Client: The target is the iron transporter FeoC from Vibrio astriarenae: MIVSQLYEYICQQGTMSQAQLAQHFGVSADGIDAMLDIWIQKGKLSRLLDTNPITKKQSVRYAVTKDDGLSVTVTM

The starting nanobody, numbered sequentially along its chain, is: QVQLVESGGGLVQAGGSLRLSCAASGSVSDNSITGWYRQAPGKQRELVATINYYGNTRYADSVKGRFTISRDNAKNTVYLQMNSLKPEDTAVYYCRHLQRGYREIYQYWGQGTQVTVSS

Consultant: Every structure and binding effect here is computed rather than measured, so treat each as a model's plausible guess.

Client: What does E104Y do in the binder's CDR3?

Consultant: E104 lies against target R47 and L49 and forms a salt bridge with R47. The change is expected to enhance affinity, so this variant becomes the current lead. Tyrosine gives up the salt bridge but keeps both neighbours and reaches target V60, probably covering this partly hydrophobic strand surface better. Elsewhere, binder R103 gains a salt bridge to target D33 and binder R96 meets target V74, while hydrogen bonds to target T75 and a contact with target V72 are lost.

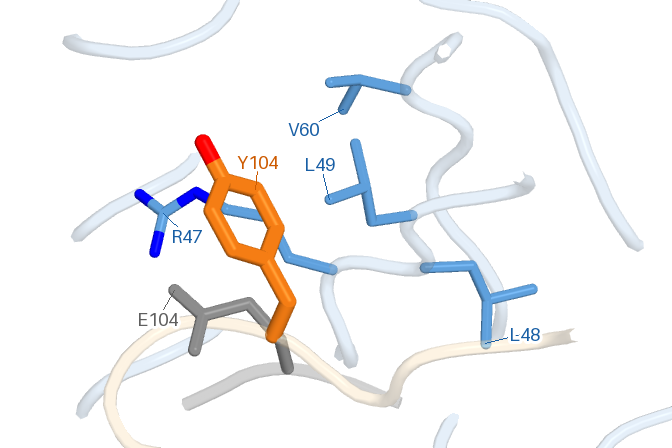
E104Y, with the old side chain gray, the new one orange, and target R47, L48, L49 and V60 blue. In every panel, a dashed line is a polar contact in that particular model; the description keeps to bonds found in a majority of the models.

Client: What about R103H next door?

Consultant: Binder R103 pairs with target D33 and rests against target R47, despite their like charges. Predicted binding is weaker with histidine. It loses the salt bridge and only grazes R47, and either loss could matter.

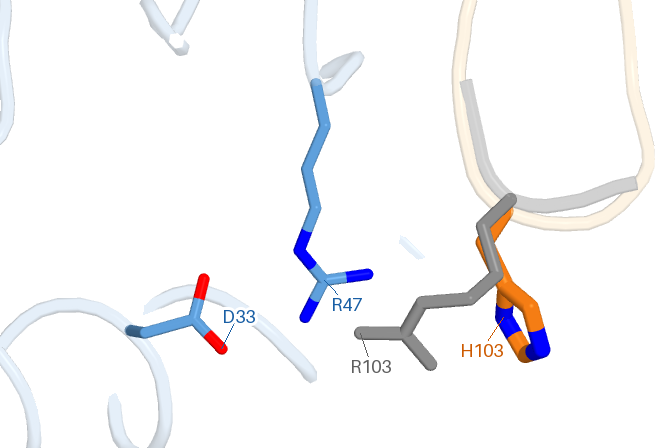
R103H with target D33 and R47.

Client: And R103W?

Consultant: This replaces the same arginine beside target D33 and R47. The variant performs about as well as the current lead in silico, and R103 stays. Tryptophan makes no salt bridge but still lies against R47, which suggests that the bridge is dispensable if that contact holds.

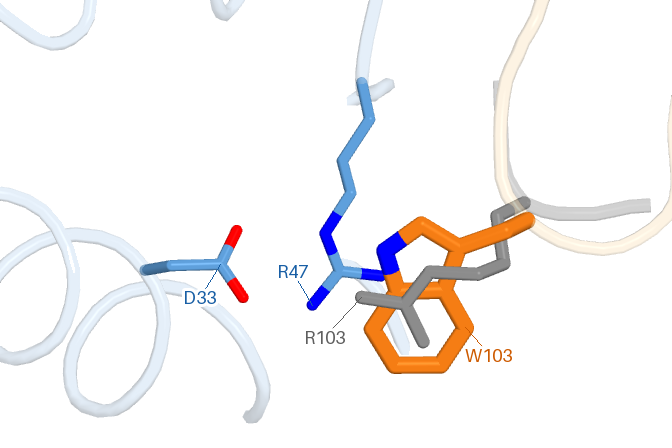
R103W with target D33 and R47.

Client: How does Y108H fare?

Consultant: Binder Y108 sits against target T51. Predicted binding is essentially unchanged, so tyrosine is kept. Histidine touches T51 too, and a smaller ring seems sufficient for that contact.

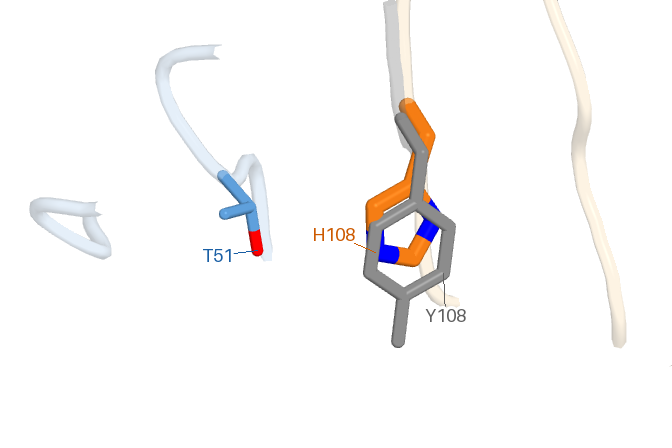
Y108H beside target T51.

Client: What happens with L98F?

Consultant: Binder L98 only brushes target L70 and V72. The variant underperforms the current lead in silico. Phenylalanine gains no firmer contact with either, and the binder shifts. Binder R96 leaves target V74 and approaches the like-charged target R61, while binder I105 loses target S46. The bulky ring may be hard to accommodate here.

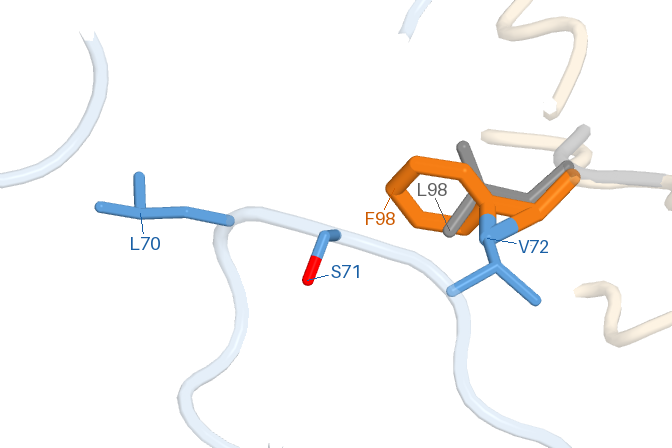
L98F with target L70, S71 and V72.

Client: Back at binder position 103, what about R103K?

Consultant: The arginine bridges to target D33 and leans on target R47. Lysine is expected to leave affinity about the same and is not adopted. It keeps the R47 contact, like charge included, but loses the bridge. As with tryptophan, contact with R47 appears to be what counts.

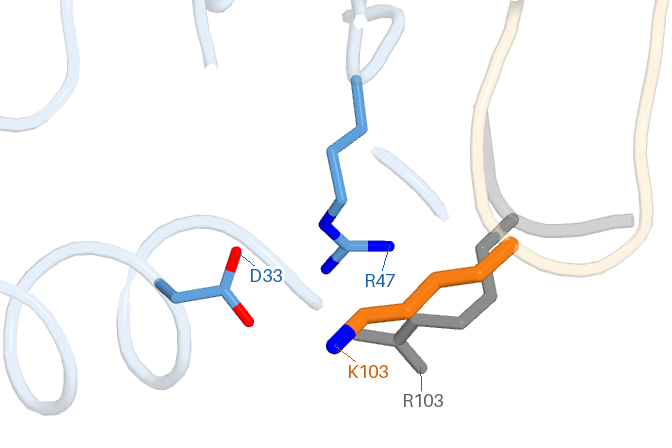
R103K with target D33 and R47.

Client: What does R96W do?

Consultant: Binder R96 touches target V74. This change is expected to reduce affinity. Tryptophan still reaches V74, and binder R103 gains a backbone hydrogen bond to target R47, but binder I105 and Q107 lose close contact with target S46 and D50, respectively. These small rearrangements do not clearly explain the result.

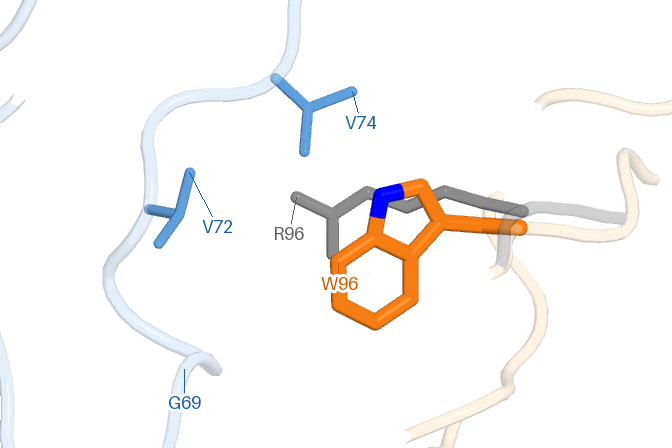
R96W with target G69, V72 and V74.

Client: And R103P?

Consultant: Again the starting contacts are with target D33 and R47. With proline, predicted binding is weaker. The salt bridge goes and little contact with R47 remains, as with histidine. Proline also restricts the backbone, which may add a cost in this loop.

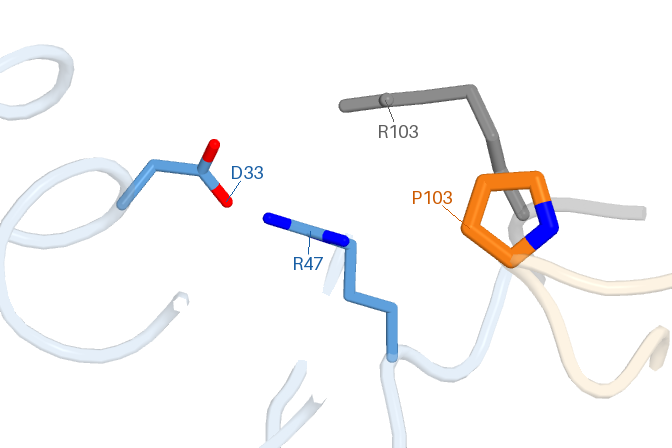
R103P with target D33 and R47.

Client: How about Y104W?

Consultant: Binder Y104 covers target R47, L49 and V60. The tryptophan variant underperforms in silico. Its placement on the target is too uncertain for new contacts to be read. The larger ring may not fit, but that is only a guess.

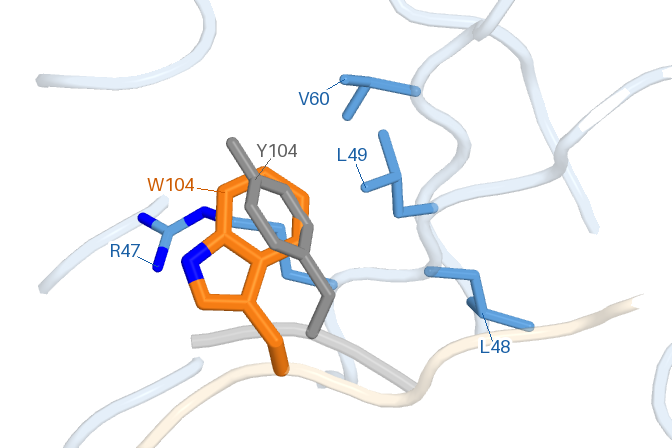
Y104W with target R47, L48, L49 and V60.

Client: What comes of L98V?

Consultant: Binder L98 makes only glancing contact with target L70 and V72. The variant is level with the current lead in silico, so leucine stays. Valine settles against L70, and the surrounding gains and losses match those seen with R96W, so they are unlikely to explain that earlier result alone. Position 98 seems to accept a small aliphatic side chain more readily than phenylalanine.

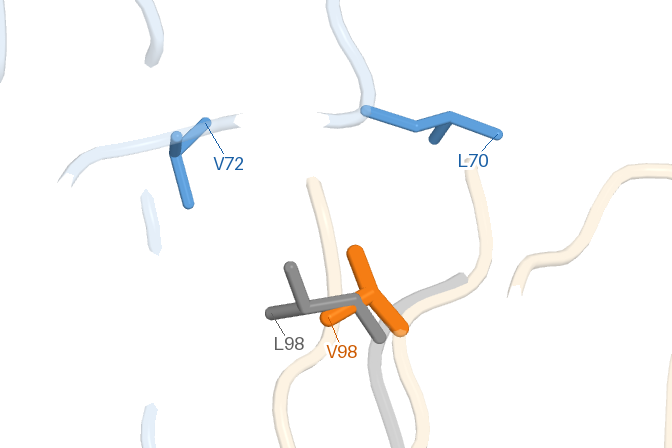
L98V with target L70 and V72.

Client: What about R100W?

Consultant: Binder R100 donates a hydrogen bond to the backbone of target G69. Predicted binding hardly changes, and the change is not kept. Tryptophan finds no lasting partner, the binder shifts, and contacts with target V74 and S46 disappear. The contacts do not explain why this costs so little.

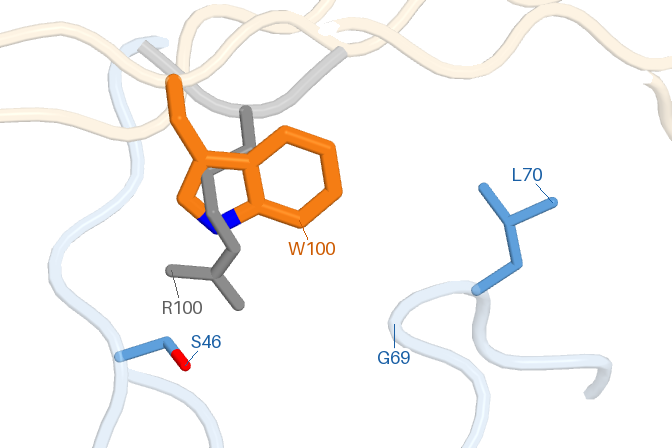
R100W with target S46, G69 and L70.

Client: And Y102S?

Consultant: Binder Y102 has no consistent contact with the target. The variant outperforms in silico and becomes the current lead, now E104Y+Y102S. Serine has no consistent contact either, so the interface offers no explanation. A small polar residue might help CDR3 adopt its bound shape, though that is speculation.

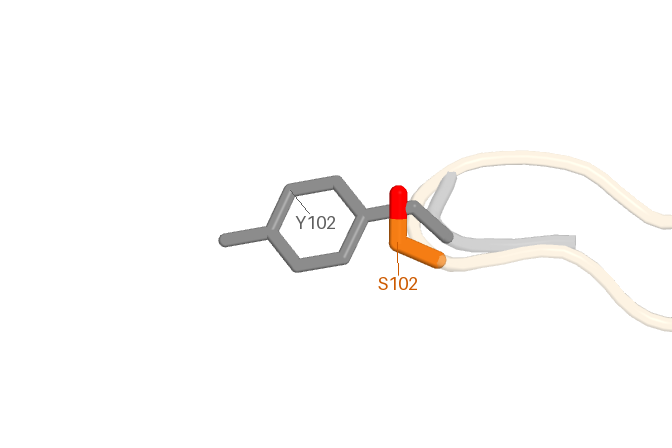
Y102S, with no target residue close enough to be drawn.

Client: How does R96K compare with that lead?

Consultant: Binder R96 still rests on target V74. Lysine is expected to reduce affinity. It keeps both the positive charge and the V74 contact, and binder W109 now meets target P53, so the contacts leave the result unexplained. Charge alone apparently cannot stand in for arginine.

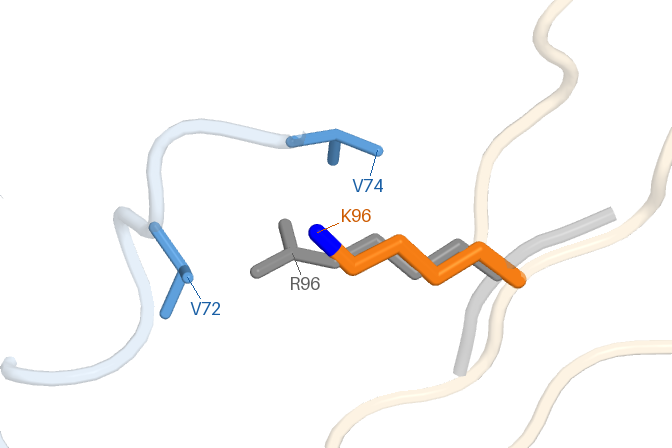
R96K with target V72 and V74.

Client: What does Y104M do?

Consultant: The binder's tyrosine spans target R47, L49 and V60. Predicted binding is weaker with methionine. It holds R47 and L49 but misses V60, and binder R103 loses both its bridge to target D33 and its close contact with R47. Glutamate also missed V60 and tryptophan could not be placed reliably, so tyrosine plausibly offers a suitable reach without excess bulk.

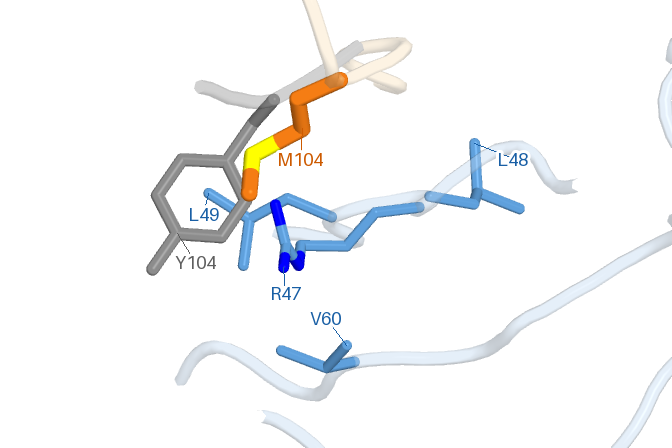
Y104M with target R47, L48, L49 and V60.

Client: What happens with I105R?

Consultant: Binder I105 pairs its backbone with those of target R47 and L49, as neighbouring strands do, while its side chain nestles against target L48 and L70. The variant underperforms in silico. Arginine keeps the backbone pairing and adds hydrogen bonds to target S46 and the G69 backbone, but leaves both leucines. Binder L98 and Q107 pick up target S71 and L48, respectively. The new bonds probably cannot repay the cost of bringing a charge into a hydrophobic spot.

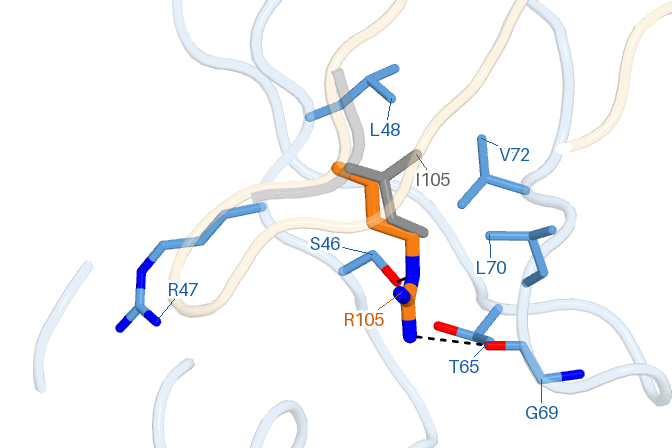
I105R with target S46, R47, L48, G69 and L70 among the residues drawn.

Client: And R96Y?

Consultant: Binder R96 contacts target V74 in the current lead. This change is expected to reduce affinity. Tyrosine makes no stable target contact. Since tryptophan and lysine kept V74 and also fell behind, something particular to arginine, perhaps its long reach and hydrogen-bonding tip, seems to be preferred.

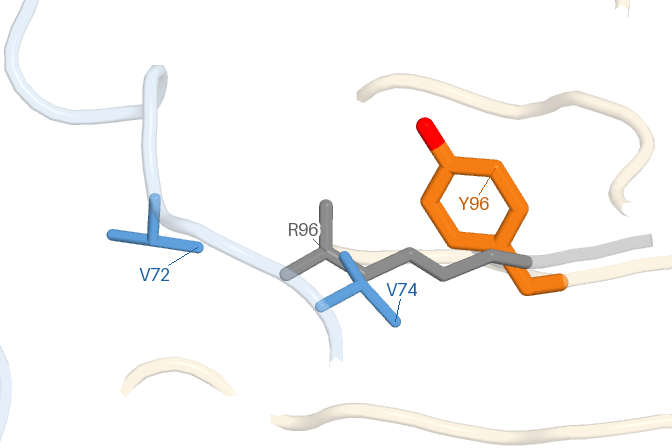
R96Y with target V72 and V74.

Client: What about Q107N?

Consultant: Binder Q107 makes backbone hydrogen bonds with target L49 and T51, and both touches and hydrogen bonds to target D50. Predicted binding is stronger with asparagine, which joins the current lead. All those contacts persist, while binder I105 loses target L48 and binder R96 nears the like-charged target R61. Nothing there explains the gain, although a shorter amide may give up less freedom in making the same bond.

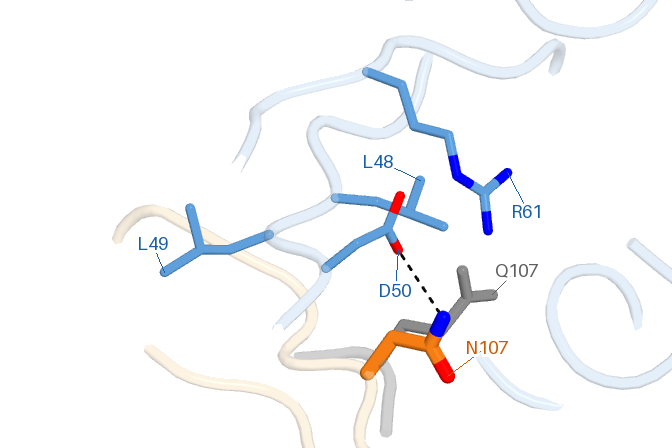
Q107N with target L48, L49, D50 and R61.

Client: How does I33Q in the binder's CDR1 fare?

Consultant: Binder I33 lies against target L70. Expected affinity is about the same, so isoleucine remains. Glutamine just skims target V72, and binder I105 also loses L70. That suggests some slack in how this target leucine is covered.

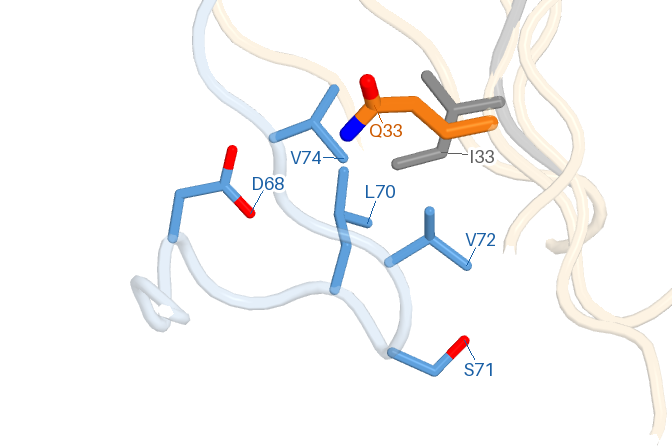
I33Q with target D68, L70, S71, V72 and V74.

Client: Which design is best overall?

Consultant: It is Y102S+E104Y+Q107N, which far outperforms the starting nanobody in silico, with moderate confidence in its predicted interface. Its sequence is: QVQLVESGGGLVQAGGSLRLSCAASGSVSDNSITGWYRQAPGKQRELVATINYYGNTRYADSVKGRFTISRDNAKNTVYLQMNSLKPEDTAVYYCRHLQRGSRYIYNYWGQGTQVTVSS

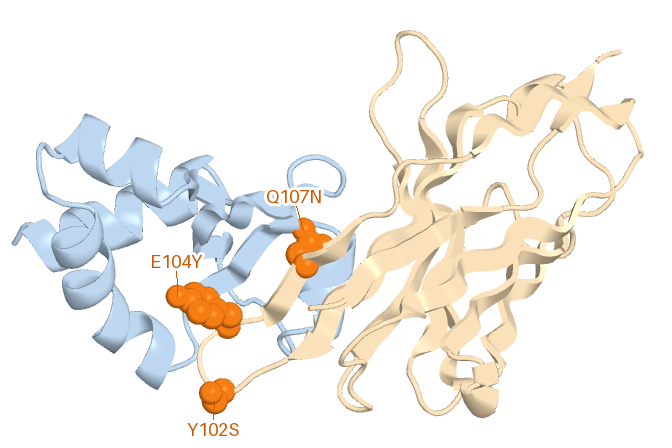
The whole final complex, with the target pale blue, the binder pale orange and the side chains changed by Y102S+E104Y+Q107N as orange spheres.

Client: So what does this target want from a binder?

Consultant: The predictions favor a CDR3 that runs along the target strand from R47 to T51, held by backbone hydrogen bonds from binder positions 105 and 107. Along it, they favor tyrosine at 104 to cover target R47, L49 and V60, hydrophobic isoleucine at 105 near target L70, and asparagine at 107 beside target D50. Binder Y106 and Y108 add contacts with target L49 and T51, and histidine also serves at 108.

Binder position 103 seems to need a side chain that stays against target R47, as arginine, lysine and tryptophan do. Arginine at 96 and serine at 102 are preferred for reasons the contacts leave unclear, while positions 33 and 100 each tolerate the one change tried.

On the binder, the predictions argue against histidine or proline at 103, tryptophan or methionine at 104, arginine at 105, phenylalanine at 98, and lysine, tyrosine or tryptophan at 96. On this surface, they tend to favor a well-fitting side chain over an extra salt bridge or hydrogen bond.